# Shaping a nanobody against a PadR family regulator

The target is a PadR family transcriptional regulator from Eubacteriales. The site combines helix, loop and strand residues, and offers several positive charges, a glutamate and a few tyrosine rings. All structures and changes in binding described here come from computer prediction, not from experiment.

Target sequence: MDNQLKRGLLDICVLAAIKPEPSYGYKIIKDVKPYITISESTLYPILRRLEDSGSLNVNSVEHNGRLRKYYEITNSGHKRLVDFTEEWREIMAIYEFVTKEVGTSQASSAETGTGEAETGTGEAGTNEAEATQAEIKEGETNE

Starting nanobody: EVQLVESGGGVVQPGGSLRLSCVASRIIDGSPDMAWYRQTPGNQRDWLATIDDDGITMYADSVKGRFTVSRDNAKNTVYLQMNSLRPEDTALYYCRDSDGDYWGQGTLVTVSS

Residues are numbered sequentially along each chain, not by an antibody scheme. At the start, the nanobody's CDR2 faces the target's His63, Arg66, Arg68 and Tyr70, while CDR1, CDR3 and the framework reach Glu21, Tyr24 and Lys27. Each round alters the working design, meaning the best one so far, and is judged against it.

## Round 1

What happens with Asp54Ala + Asp99Trp?

Predicted affinity increases, and this becomes the working design. In CDR2, Ala54 gives up salt bridges to the target's Arg66 and Arg68 and a backbone hydrogen bond to His63. In CDR3, Trp99 trades a salt bridge with Lys27 for packing against the target's Tyr26, Lys27 and Lys30, plus a backbone hydrogen bond to Lys30. An indole ring suits tyrosine and the hydrocarbon stems of lysines, but neither replacement can be credited alone.

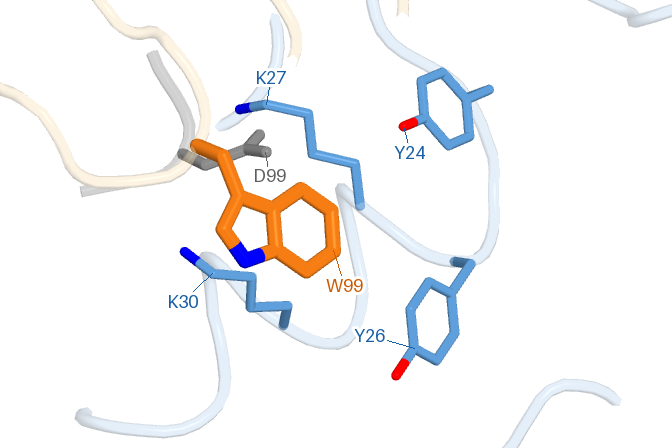
Asp99Trp, with the old side chain in gray, the new one in orange, and the target's Tyr24, Tyr26, Lys27 and Lys30 in blue. These views use one predicted model apiece and draw its polar contacts as dashes; the text follows the consensus of the predictions, so the two can differ.

## Round 2

How does Ser98Thr fare in CDR3?

It ranks far worse. Ser98 hydrogen-bonds to the target's Glu21 and, through its backbone, to Lys27. Threonine keeps the hydroxyl, yet the variant cannot be placed reliably; perhaps the extra methyl crowds this spot.

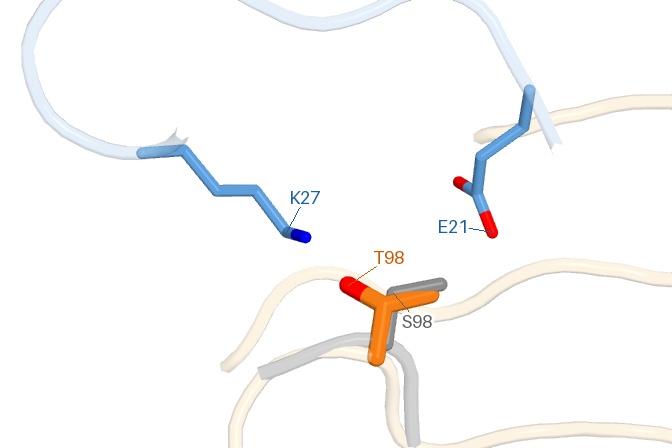
Ser98Thr laid onto the earlier pose, with the target's Glu21 and Lys27.

## Round 3

What does Asp53Glu do in CDR2?

It brings a large predicted loss. Asp53 forms a salt bridge with the target's Arg68. Glutamate carries the same charge one carbon farther out, and the binding mode becomes uncertain, suggesting that reach matters.

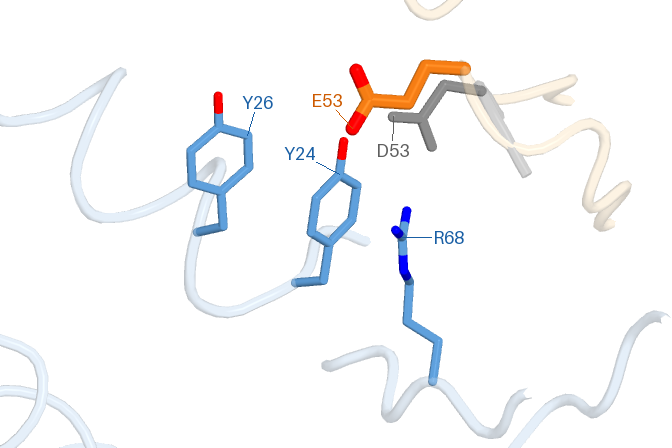
Asp53Glu near the target's Tyr24, Tyr26 and Arg68.

## Round 4

And Asp53Ser at the same position?

The modelled interface deteriorates sharply, leaving no dependable pose. Serine is small and polar but cannot form the salt bridge to the target's Arg68. Together with round 3, this suggests a need for both aspartate's charge and its length.

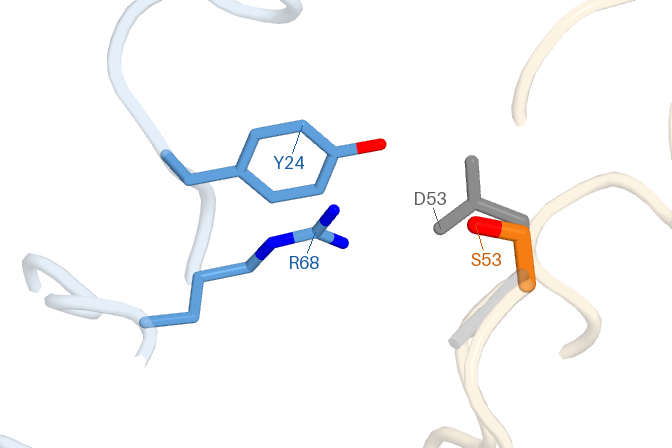
Asp53Ser laid onto the earlier pose, with the target's Tyr24 and Arg68.

## Round 5

What follows from Gly55Met in CDR2?

Predicted affinity decreases steeply, and the nanobody's placement is doubtful. Gly55 only grazes the target's His63, so lost contacts explain little. The loop may need glycine's backbone freedom, or lack room for a side chain.

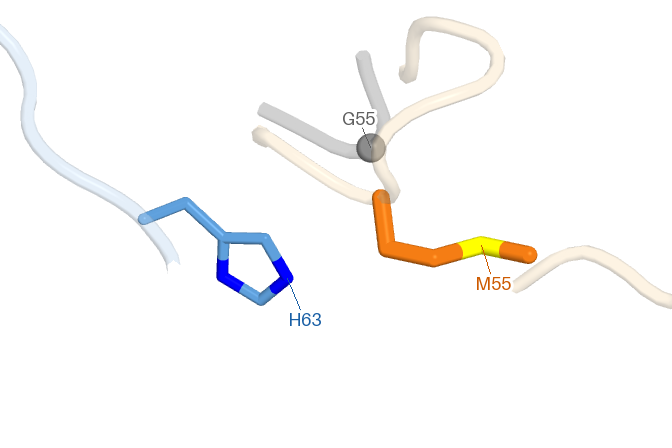
Gly55Met laid onto the earlier pose, beside the target's His63.

## Round 6

How does the complex respond to Asp33Glu in CDR1?

The replacement is predicted to destabilize it greatly. Asp33 hydrogen-bonds to the target's Tyr24, and a longer side chain might overshoot that partner, though the resulting structure is too uncertain to confirm this.

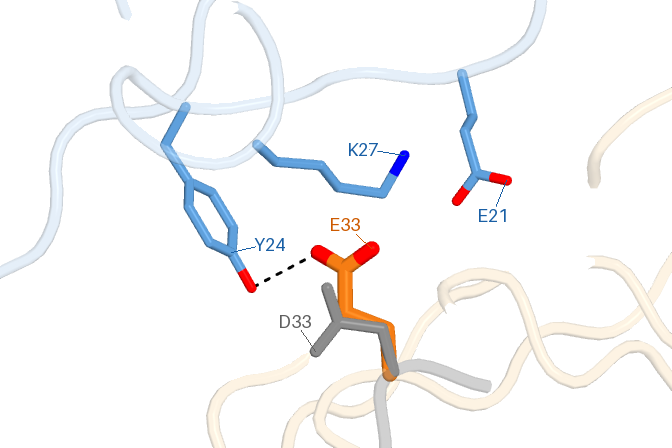
Asp33Glu among the target's Glu21, Tyr24 and Lys27.

## Round 7

Where does Gly55Ser rank?

It ranks worse, though less severely than methionine. Like glycine, Ser55 just brushes the target's His63, so the contacts offer no explanation. Both results fit a CDR2 turn that prefers no side chain here.

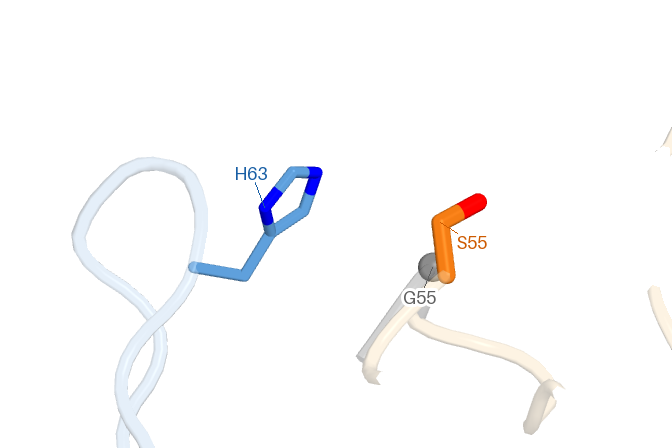
Gly55Ser beside the target's His63.

## Round 8

What is the effect of Met58Gln in CDR2?

The predicted loss is large, and no trustworthy arrangement emerges. Met58 rests against the target's Pro22 and Tyr70. Glutamine is similar in length, but its polar amide probably suits these ring surfaces poorly.

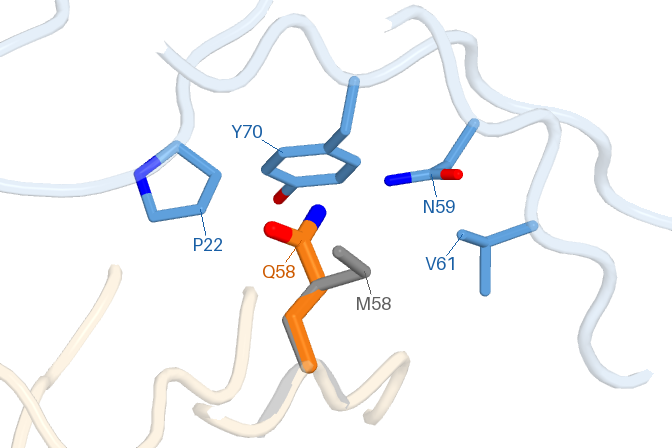
Met58Gln laid onto the earlier pose, with the target's Pro22, Asn59, Val61 and Tyr70.

## Round 9

What does Asp33Asn bring?

It brings a predicted gain and is carried forward. Asn33 keeps the hydrogen bond to the target's Tyr24, so the contacts do not account for the difference. Asparagine preserves the reach that glutamate altered, and losing the charge may help near the target's Glu21.

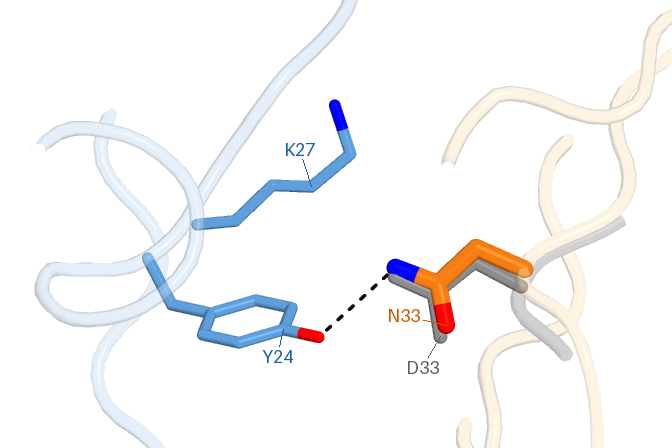
Asp33Asn with the target's Tyr24 and Lys27.

## Round 10

How does Ile56Leu compare in CDR2?

It ranks far worse, with an unresolved binding mode. Ile56 nestles against the target's Val61, His63 and Arg68. Leucine has the same size but branches farther from the backbone, so shape seems to count as well as hydrophobicity.

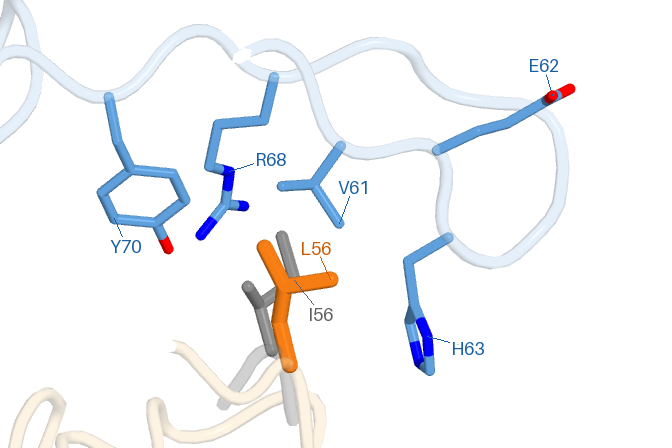
Ile56Leu near the target's Val61, His63, Arg68 and Tyr70.

## Round 11

What comes of Asp53Phe + Ala54Leu?

Predicted affinity falls sharply, and the pose is unreliable. Phenylalanine cannot keep the salt bridge to the target's Arg68, while leucine adds bulk where Ala54 now lies against Arg66. Earlier rounds make position 53 a plausible cause, but the two effects cannot be separated.

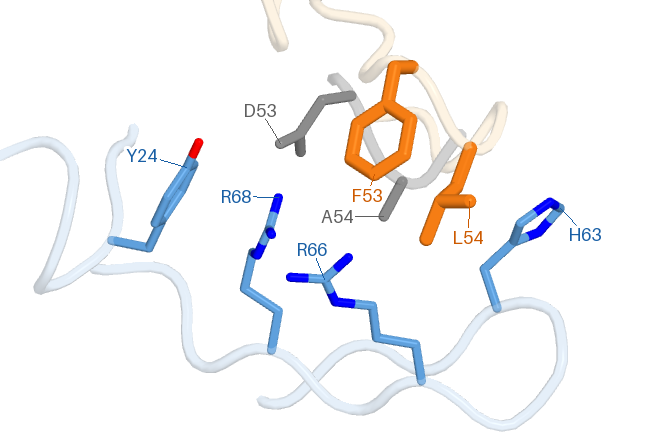
Asp53Phe + Ala54Leu laid onto the earlier pose, with the target's Tyr24, His63, Arg66 and Arg68.

## Round 12

What happens with Ala35Asp in CDR1?

The modelled interface deteriorates markedly, and the docking is in doubt. Ala35 sits at the edge of contact with the target's Glu21. Aspartate would put a second negative charge there, probably repelling a residue that several nanobody side chains hold.

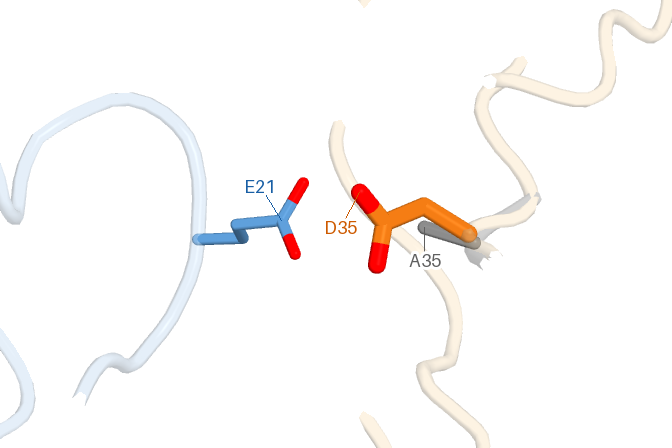
Ala35Asp laid onto the earlier pose, beside the target's Glu21.

## Round 13

How does Asp53Ile turn out?

It is another large predicted loss, again without a credible pose. A branched hydrocarbon offers the target's Arg68 no charge to pair with. Longer acidic, small polar and hydrophobic side chains have now all ranked far below aspartate here.

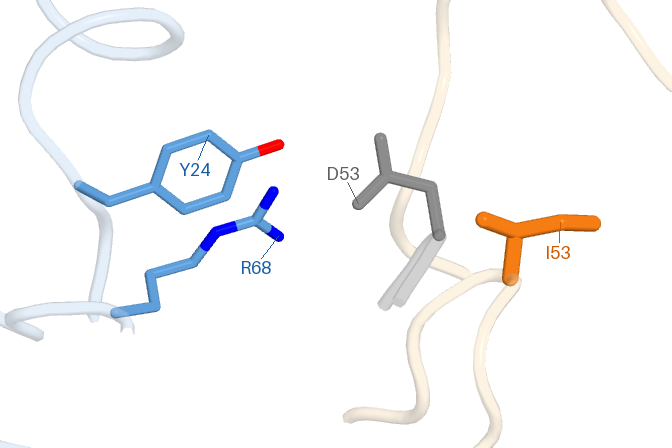
Asp53Ile laid onto the earlier pose, with the target's Tyr24 and Arg68.

## Round 14

What does Asp52Ser do in CDR2?

It is predicted to destabilize the complex strongly, leaving its geometry uncertain. Asp52 both forms a salt bridge with the target's Arg68 and hydrogen-bonds to Tyr70. A short, neutral hydroxyl is unlikely to do both jobs.

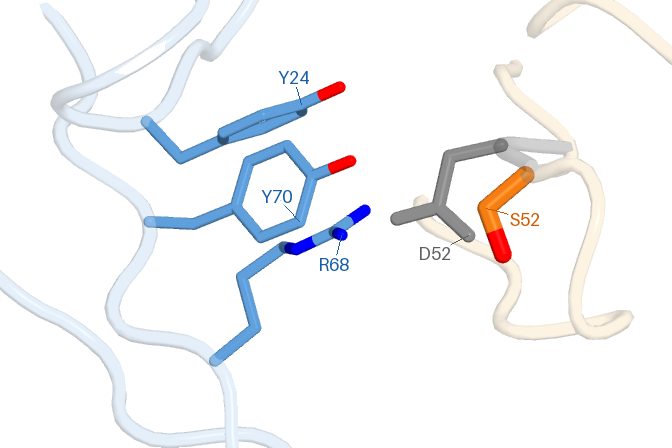
Asp52Ser laid onto the earlier pose, with the target's Tyr24, Arg68 and Tyr70.

## Round 15

What is the result of Met58Leu?

The modelled interface improves, and Leu58 joins the working design. It still packs against the target's Tyr70, but contact with Pro22 disappears, as does the hydrogen bond from the nanobody's Thr50 to Glu21. Those losses do not explain a gain. Given the glutamine result, the position seems to want a nonpolar group, and leucine may fit the ring more snugly.

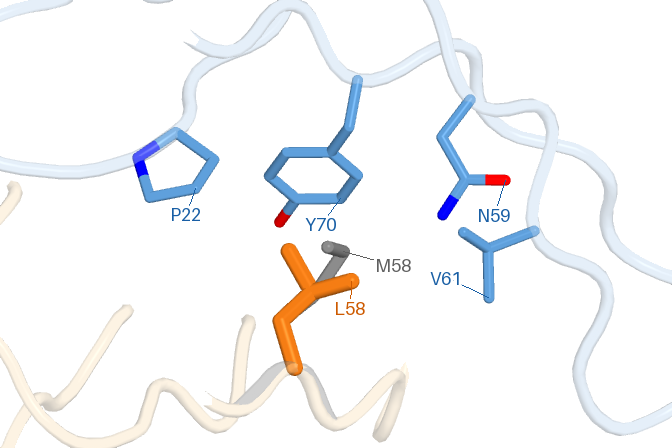
Met58Leu, with the old binder laid onto the new pose, near the target's Pro22, Asn59, Val61 and Tyr70.

## Round 16

How does Arg96Asn fare in CDR3?

Predicted affinity decreases greatly, and the nanobody finds no convincing position. Arg96 supplies the salt bridge to the target's Glu21. Asparagine is neutral and much shorter, so it probably leaves that carboxylate without a counter-charge.

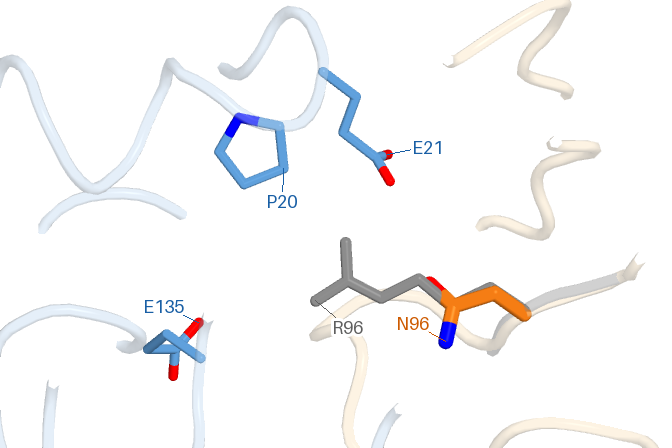
Arg96Asn laid onto the earlier pose, with the target's Pro20, Glu21 and Glu135.

## Round 17

What happens when Ala54Asp + Trp99Asp restores both original residues?

The variant ranks far worse. Asp54 regains its salt bridges to the target's Arg66 and Arg68 and its backbone hydrogen bond to His63, and the nanobody's Thr50 again bonds to Glu21. Asp99, however, only skims Lys27 and Lys30, losing tryptophan's packing and backbone hydrogen bond. That packing may outweigh the recovered polar contacts, although the replacements are again tested only as a pair.

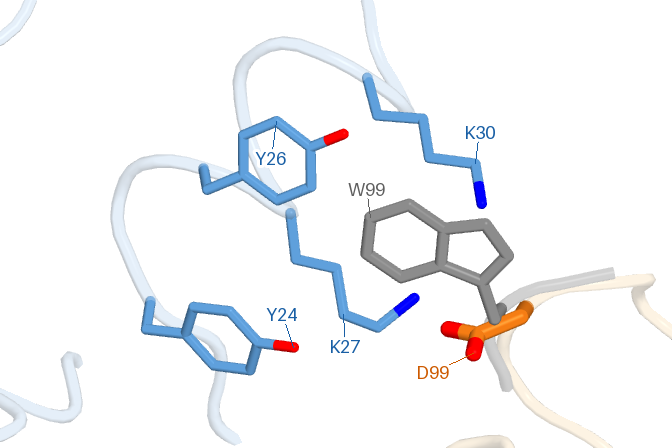
Trp99Asp near the target's Tyr24, Tyr26, Lys27 and Lys30.

## What this target wants from a binder

The best design is that of round 15, carrying Asp33Asn + Asp54Ala + Met58Leu + Asp99Trp. It ranks far better than the start, and its interface is predicted with confidence.

Final nanobody: EVQLVESGGGVVQPGGSLRLSCVASRIIDGSPNMAWYRQTPGNQRDWLATIDDAGITLYADSVKGRFTVSRDNAKNTVYLQMNSLRPEDTALYYCRDSWGDYWGQGTLVTVSS

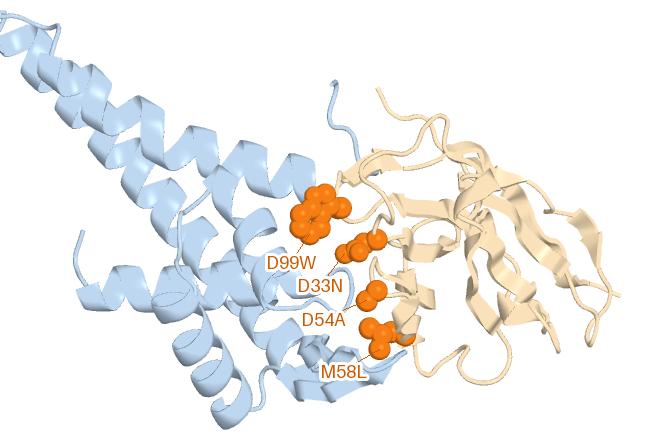
The final complex, with the target in pale blue, the nanobody in pale orange and the side chains that differ from the start as orange spheres.

The predictions favor two precise polar anchors. The target's Arg68 pairs with the nanobody's short acids Asp52 and Asp53. The target's Glu21 takes a positive charge from Arg96 and hydrogen bonds from Ser98 and the framework's Tyr37. Nearby, a short neutral amide at nanobody position 33 suits the target's Tyr24.

Around these anchors, the predictions favor fitted nonpolar side chains: Ile56 against the target's Val61, His63 and Arg68, Leu58 against Tyr70, and Trp99, tested only alongside Ala54, across Tyr26, Lys27 and Lys30. In the framework, left unaltered, Trp47 covers the target's Glu21 and Pro22, and Gln44 hydrogen-bonds to Lys19.

The predictions argue against a side chain at nanobody position 55, an acid at 35, a polar amide at 58 and removing the anchoring charges. Even conservative replacements that change reach or branching at 33, 53, 56 and 98 are disfavored. Nor does every positive charge on the target need an acid opposite it, since the designs with Ala54 and Trp99 rank above their counterparts with aspartate at both positions.